# Mutating a minibinder against a bacterial response regulator receiver protein

The surface covered by the binder lay on a bacterial response regulator receiver protein, where several loops met the ends of strands and helices. It combined a cluster of acidic side chains with scattered basic groups and a few exposed hydrophobic residues. The binder was a helical miniprotein of 94 residues.

Target sequence: MKKILLVDDSRFVRNTTKKLLIELGYDDSIIYEASTGEEAITIHEKERPDFIFLDLLMPGMGGEEALRQIREKDKDCYISILSSNFQKPVQERVLQSGANLFIEKNINAQKIKEVITAYDSTR

Starting binder sequence: PSKDRIESMAEIIKFGKKLLKEPNLEVEDIADQAGELAKTKGKSIEEVQKARKKAREYSKTPEGKKKMGEFLIKEAEKAKEKLKKELEEEEKNQ

Predicted structure:
């Protein structure tokens, strides 16, 4: 069973990621979407996804705070951080806060495939 | 690092070129690309949201969409070249 949560304030990014997931064989997954950290926390509480793609820079509650709150309640979900522009100290901080993977986002098939491959290797 | 941001700029350039050829792309997709350009350049969230708002306003007409395509290409090309120079300097210092 695969429940996947896509958290990004860009609809284009979420739609692109969904298409890639289907192409990679995740067409039988349940895909939830959030455009803010607040929405991500609400959906996480309700649906308890197995895997979360989490952008850091969003209006309102950002991804780092969403990561912290989700990890307070769930130690098991796989959380991959995707960020368009990151500094090394932030990468280190989010991994210490419980992110499973940090990848700079470049919204293409190769990057999403790398994330999924890393997730699959832990299951 | 800078290679992923260079690739992100290349994707934004590709989107801009498509927009010049097919100005029927959705306004919100254009706004999202403007936002991603700003994010990749390291802008604040306030600047990202302002860029998205401007893109929506410009993209209300086919002519505005073409201007947005030109803007995305120009700014992403400039940013890509700057990132390439930064990457070259990082590699020399290793």
């Amino acid at each position: 069973m695969k429940k996947i949560l896509l958290v990004d304030d860009s609809r284009f990014v979420r739609n692109t990621t969904k298409k890639l997931l289907i192409e990679l064989g995740y067409d039988d997954s349940i895909i939830y979407e959030a455009s803010t950290g607040e929405e991500a926390i609400t959906i996480h509480e309700k649906e308890r996804p197995d895997f979360i793609f989490l952008d850091l820079l969003m209006p309102g509650m950002g991804g780092e705070e969403a990561l912290r709150q989700i990890r307070e309640k769930d130690k098991d979900c796989y959380i991959s951080i995707l960020s368009s522009n990151f500094q090394k100290p932030v990468q280190e901080r989010v991994l210490q806060s419980g992110a499973n993977l940090f990848i700079e986002k470049n919204i293409n098939a190769q990057k999403i495939k790398e994330v999924i491959t890393a997730y699959d290797s832990t299951r | 690092p800078s290679k992923d941001r260079i690739e992100s700029m290349a994707e934004i350039i590709k989107f801009g070129k498509k927009l010049l050829k097919e100005p029927n792309l959705e306004v919100e997709d254009i706004a999202d690309q403007a936002g991603e350009l700003a994010k990749t350049k390291g802008k604040s969230i306030e600047e990202v949201q302002k860029a998205r708002k401007k893109a929506r306003e410009y993209s209300k007409t086919p002519e505005g969409k073409k201007k947005m395509g030109e803007f995305l290409i120009k700014e992403a090309e400039k940013a890509k070249e700057k990132l390439k120079k930064e990457l070259e300097e990082e590699e020399k210092n290793q």

All structures and binding outcomes described here were computed, not measured. Each variant was made from the best design so far, called the incumbent, and compared with it. Mutations always refer to the binder.

## K39S

In the starting design, K39 in helix 2 formed salt bridges with target D9 and D55. It also lay against target L57 and hydrogen-bonded to its backbone, close to the like charge of target K105. The first variant replaced this lysine with serine.

Predicted affinity fell sharply, and the starting design remained the incumbent. The variant could not be placed on the target with confidence, so its contacts could not be read. Serine is short and neutral, and it probably could neither reach the two aspartates nor offset their charge.

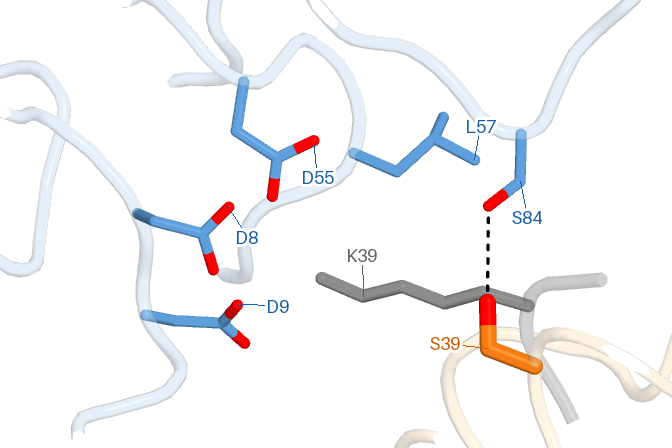
Binder mutation K39S near target D8, D9, D55, L57 and S84, with the old side chain in gray, the new one in orange and target residues in blue. Only one of the repeated predictions is pictured each time, with dashes for its possible hydrogen bonds; a bond that most other predictions lack is treated as absent in the text.

## P1S + D4N + E11S

Binder P1, at the N-terminus, only grazed target E104. In helix 1, D4 formed a salt bridge with target K111 but also pressed against the similarly charged E104, while E11 made marginal contact with target N106.

The predicted effect was positive, and this variant became the incumbent. S1 hydrogen-bonded to target E104 through both backbone and side chain, N4 still rested on E104, and S11 had no persistent target contact. The hydrogen bond from binder R5 to target N85 disappeared. Replacing a nearby negative charge with hydrogen-bond donors plausibly suited the target glutamate, although the three mutations were not tested separately.

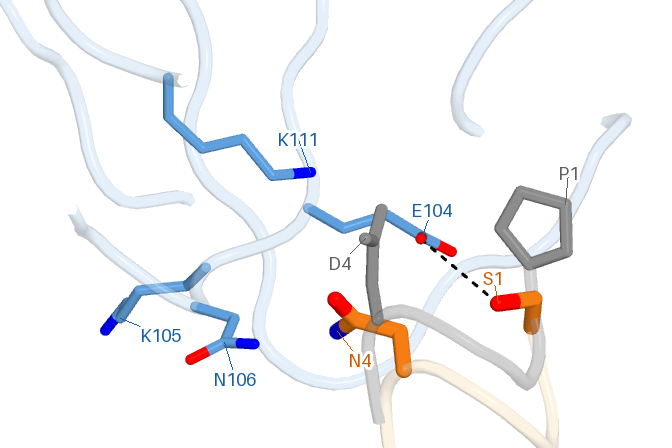
Binder mutations D4N and P1S beside target E104, K105, N106 and K111.

## R52K

R52, in helix 3, only brushed target D9 and S10. Substituting lysine kept the positive charge but changed the shape of the side chain.

Predicted binding was improved, and K52 was carried forward. The lysine formed a salt bridge with target D9, which binder K39 had engaged from the start. Its compact ammonium group may have fitted the edge of the acidic cluster more easily than arginine's broad guanidinium group.

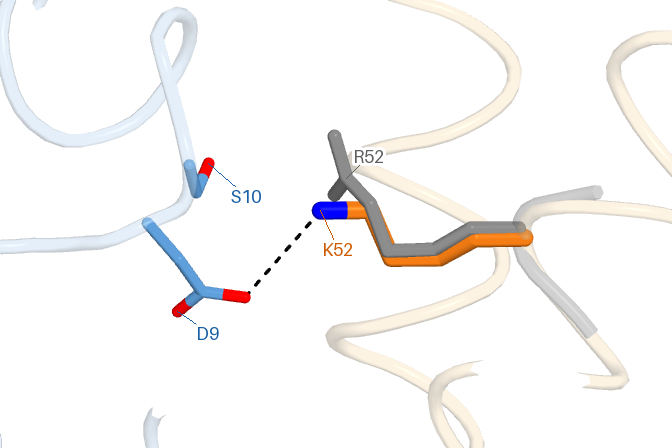
Binder mutation R52K beside target D9 and S10.

## R5Q + K41Q + I73V

In the incumbent, R5 in helix 1 lightly touched target S84 and N85, and K41 in helix 2 skimmed N85. I73, in helix 4, made no lasting contact with the target.

Together these mutations caused a large fall in predicted affinity and were discarded. Q5 grazed target N85, F86 and E104, Q41 remained at the fringe of N85, and V73 stayed off the interface. Binder N4 gained a hydrogen bond to target E104. The contacts offered no clear explanation. Losing two positive charges might have mattered, but this variant alone could not apportion the effect.

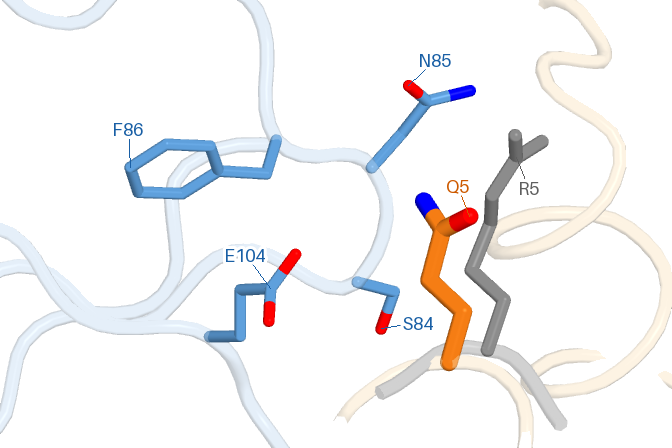
Binder mutation R5Q near target S84, N85, F86 and E104.

## S8A

S8, in helix 1, hydrogen-bonded to the backbone of target K105. Alanine removed its hydroxyl group while keeping the side chain small.

Predicted binding was reduced, so the incumbent kept its serine. A8 made only faint contact with target K105 and N106, and binder N4 again picked up a hydrogen bond to target E104. The hydroxyl appeared useful in this background, presumably because it gave the exposed loop backbone a polar partner.

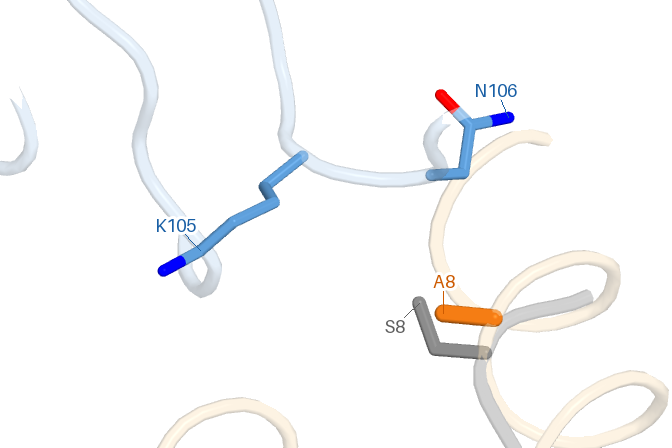
Binder mutation S8A beside target K105 and N106.

## S8A + L20V + E22N

This variant combined the replacement of S8, the partner of the target K105 backbone, with mutations at L20 in helix 1 and E22 in the following loop. Neither of those two residues contacted the target consistently.

The predicted effect was negative, and none of the three was retained. A8 just reached target N106, while V20 and N22 remained out of contact. S8A alone had given a similar result, so it could account for the decline, with no evident rescue by the other mutations.

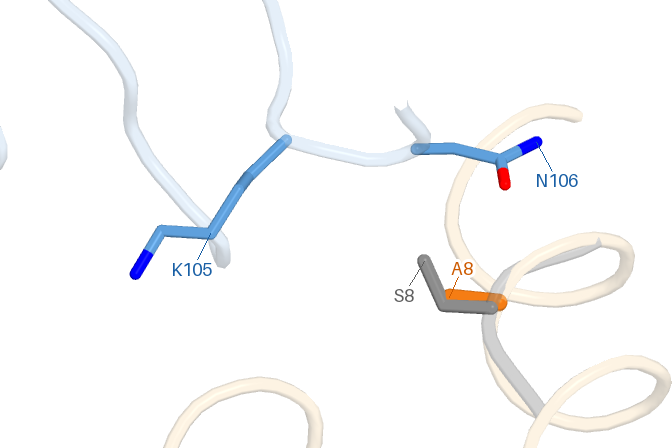
Binder mutation S8A in the triple variant, with target K105 and N106.

## E7H

E7, in helix 1, had hydrogen-bonded to target N106 in the starting design but only grazed it in the incumbent. Histidine replaced its carboxylate with a largely neutral ring.

Predicted affinity dropped steeply, and E7 stayed. H7 lay against target N106, and binder N4 gained its hydrogen bond to target E104, so the visible contacts did not explain the loss. The glutamate might have contributed through longer-range electrostatics or by stabilizing its helix.

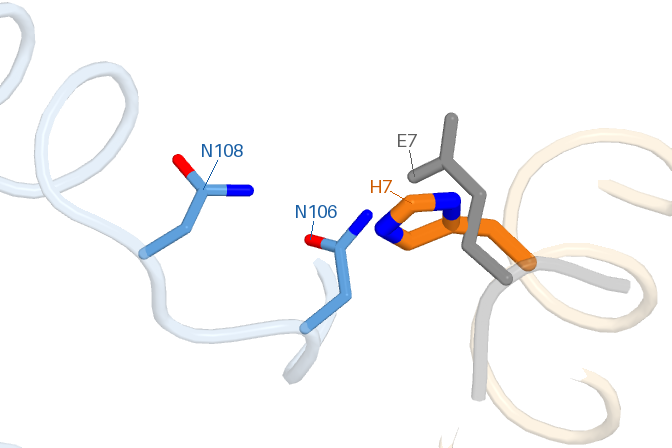
Binder mutation E7H near target N106 and N108.

## R5K

Here R5, with its light contacts to target S84 and N85, was changed alone to lysine, preserving the charge.

The incumbent held, because predicted affinity fell. K5 nevertheless packed against target N85 and hydrogen-bonded to it, leaving the decline unexplained by the contacts. Positive charge alone was apparently insufficient at this position, and the exchange that had helped at position 52 did not transfer.

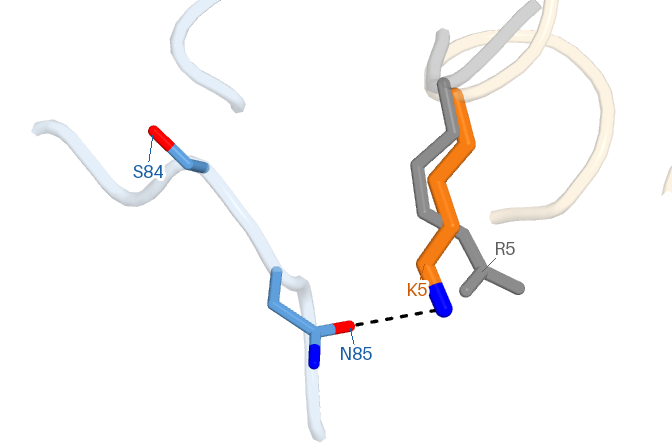
Binder mutation R5K beside target S84 and N85.

## N4T + E36L + Q49N

In the incumbent's model, N4 rested on target E104 and hydrogen-bonded to K111 and the K105 backbone. Binder E36, in helix 2, formed a salt bridge with target K105, hydrogen-bonded to S84 and touched V13, although it lay near the like charge of D8. Binder Q49, in helix 3, packed against target P59.

Predicted binding was reduced, and the variant was set aside. T4 contacted target E104 and N106 without the former hydrogen bonds, L36 settled against target S10, F12, V13 and I107, and N49 scarcely reached target P59.

The surrounding interface also shifted. Binder S8 switched its backbone partner from target K105 to I107, binder S11 met I107, and binder D32 gained a hydrogen bond to target S10. Binder F15 and D29 lost contact with target F12. The added hydrophobic packing probably did not repay the lost interactions, but no single mutation could be blamed.

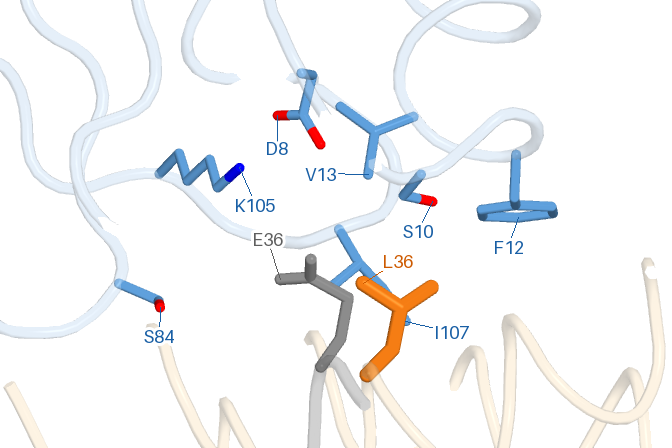
Binder mutation E36L among target D8, S10, F12, V13, S84, K105 and I107.

## L25K

L25 lay in the loop between helices 1 and 2 and had no regular target contact. Lysine introduced a charge at this hydrophobic position.

The predicted effect was strongly negative, and leucine was kept. K25 did not engage the target either. However, binder S8 lost its bond to the target K105 backbone and binder D29 left target F12, while binder N4 gained a bond to target E104. The leucine may have helped hold the two helices in their binding arrangement.

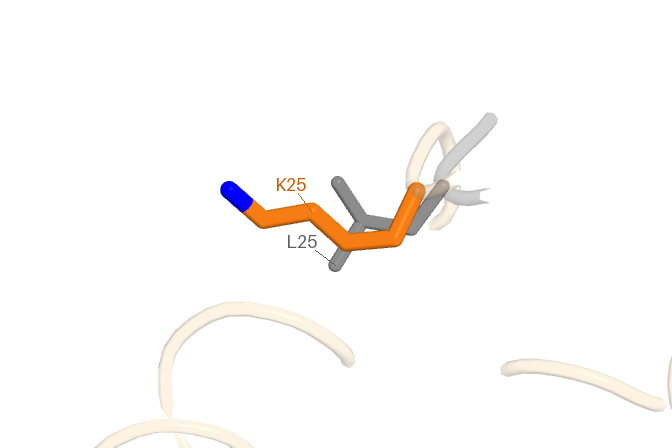
Binder mutation L25K, with no target residue close enough to be drawn.

## R5Q

This variant isolated one mutation from the earlier R5Q + K41Q + I73V combination, neutralizing the arginine that skirted target S84 and N85.

Predicted affinity fell, though less than with the combination, and R5 was retained. Q5 made the same glancing contacts, and binder N4 bonded to target E104. Since both lysine and glutamine had fared worse, arginine's length or guanidinium group may have mattered in a way the contacts did not reveal.

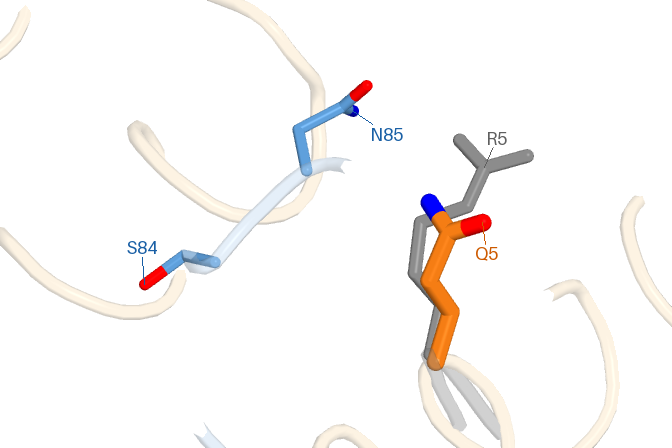
Binder mutation R5Q beside target S84 and N85.

## K41Q

Another member of that combination was tested alone, replacing K41 at its marginal contact with target N85.

Predicted binding was greatly reduced, leaving the incumbent in place. Q41 still grazed target N85, and the hydrogen bond between binder N4 and target E104 appeared once more. That bond had now accompanied several losses and was evidently a poor guide to the outcome. K41Q was sufficient for a large decline like that of the combination, perhaps through charge or an effect on the binder's fold, but the contacts gave no reason.

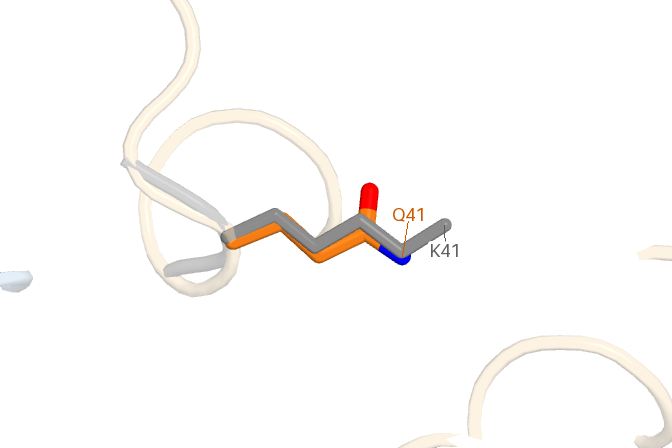
Binder mutation K41Q, with no target residue near enough to be shown.

## N4E + K17I + Q33F

N4 contacted target E104, K105 and K111, while K17, also in helix 1, did not steadily touch the target. Binder Q33, in helix 2, lay against target F12.

The result was a fall in predicted affinity, and all three mutations were dropped. E4 only brushed target F86 and E104, I17 made no stable contact, and F33 barely met target F12. Binder S1 lost both bonds to target E104, and binder D29 lost contact with target F12. Binder F15 now reached target T16, while binder E36 touched target S10 and approached the like charge of D55.

Returning an acid to position 4 may have repelled target E104, and the new aromatic ring did not stack closely on target F12. Their separate effects remained unknown.

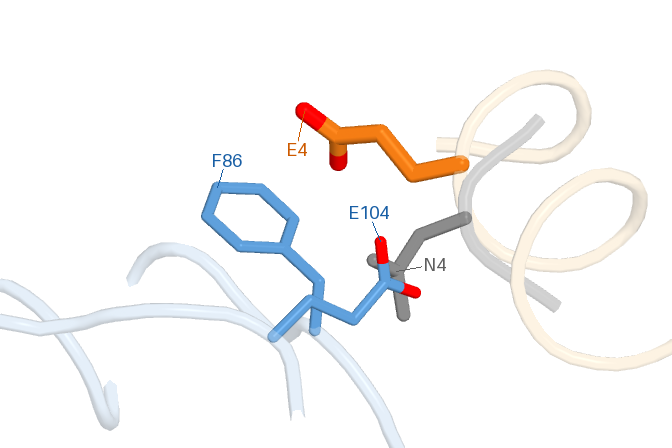
Binder mutation N4E near target F86 and E104, with the old binder superimposed on the new pose.

## L37M

L37, next to E36 in helix 2, had no sustained contact with the target. Methionine offered a similarly hydrophobic but unbranched side chain.

Predicted affinity rose, making this variant the incumbent. M37 also stayed off the interface, but binder S8 gained a hydrogen bond to the backbone of target N106. The benefit was probably indirect, with the more flexible methionine perhaps adjusting how the binder's helices packed.

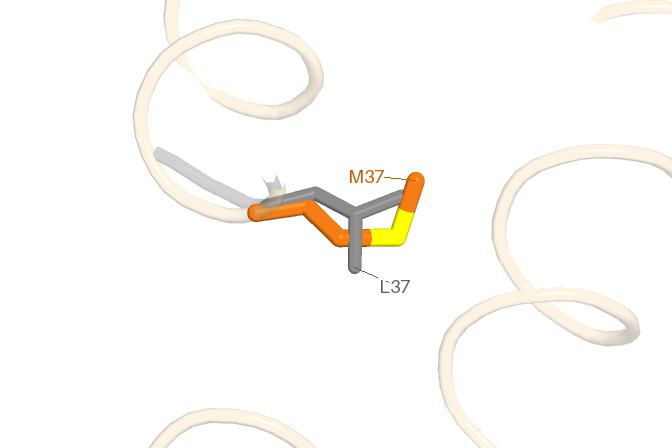
Binder mutation L37M, with no target residue close enough to appear.

## F15I

F15, in helix 1, packed against target F12. Isoleucine kept the position hydrophobic but removed the aromatic ring.

A large reduction in predicted binding followed, and F15 was kept. I15 contacted target F12 and T16. Binder L19 also reached target F12, binder E7 bonded to target N106, and binder E36 touched target S10. In exchange, binder N4 lost its bond to target K111, binder S8 lost its bond to the target N106 backbone, and binder D29 parted from target F12. The flat ring probably seated helix 1 in a way that a β-branched side chain could not.

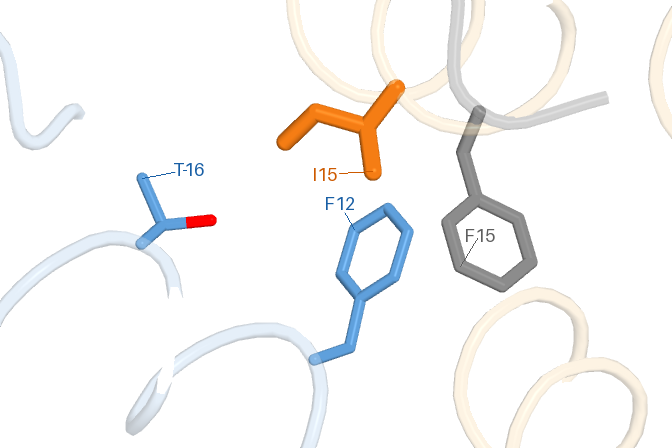
Binder mutation F15I near target F12 and T16, with the old binder superimposed on the new pose.

## S8A

In the incumbent carrying M37, S8 hydrogen-bonded to the backbones of both target K105 and N106. Alanine was substituted again in this background.

Predicted binding was essentially unchanged, and the incumbent was retained. A8 packed against target N106, which it had only grazed in the earlier variants. That closer fit may have offset the missing hydrogen bonds, suggesting that the value of the hydroxyl depended on its surroundings.

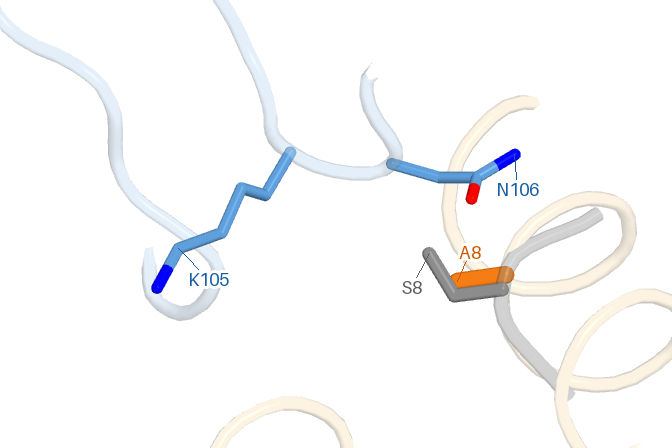
Binder mutation S8A in the M37 background, beside target K105 and N106.

## The final design

The best design carried P1S + D4N + E11S + L37M + R52K. Its predicted binding was greatly improved over the starting design, and its interface was modelled with confidence.

Final binder sequence: SSKNRIESMASIIKFGKKLLKEPNLEVEDIADQAGEMAKTKGKSIEEVQKAKKKAREYSKTPEGKKKMGEFLIKEAEKAKEKLKKELEEEEKNQ

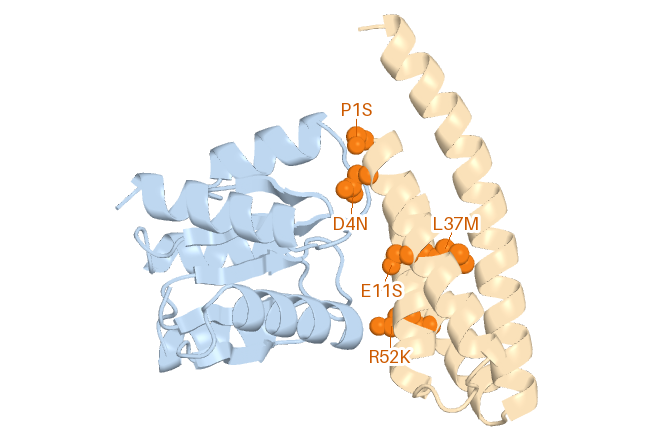
The final complex, with the target in pale blue, the binder in pale orange and side chains that differ from the start as orange spheres.

## What the predictions favored

At the target's acidic cluster, the predictions favored lysines: binder K39 paired with D9 and D55, and binder K52 with D9. Around target E104 to N106 and K111, they favored small, neutral hydrogen-bonding residues, namely binder S1, N4 and S8. Positions 1 and 4 were changed only in combinations, and alanine was tolerated at position 8 once M37 was present.

Target F12 was best served by an aromatic ring at binder position 15, with D29, D32 and Q33 alongside. Binder E26 and D29 supplied acids for target R11, and binder E36 paired with target K105 and S84. Binder I45 covered target L57, M58 and P59, with binder Q49 also against P59. Several of these contacts, including those of E26, D29, D32 and I45, were never tested by mutation.

The predictions argued against serine at binder position 39, isoleucine at 15 and, more tentatively, an acid at 4 or leucine at 36. They also favored keeping binder R5, E7, L25 and K41 and placing methionine at 37, although these residues touched the target lightly or not at all. Against this surface, a residue with few contacts was not necessarily free to change, and an added contact did not guarantee higher predicted affinity.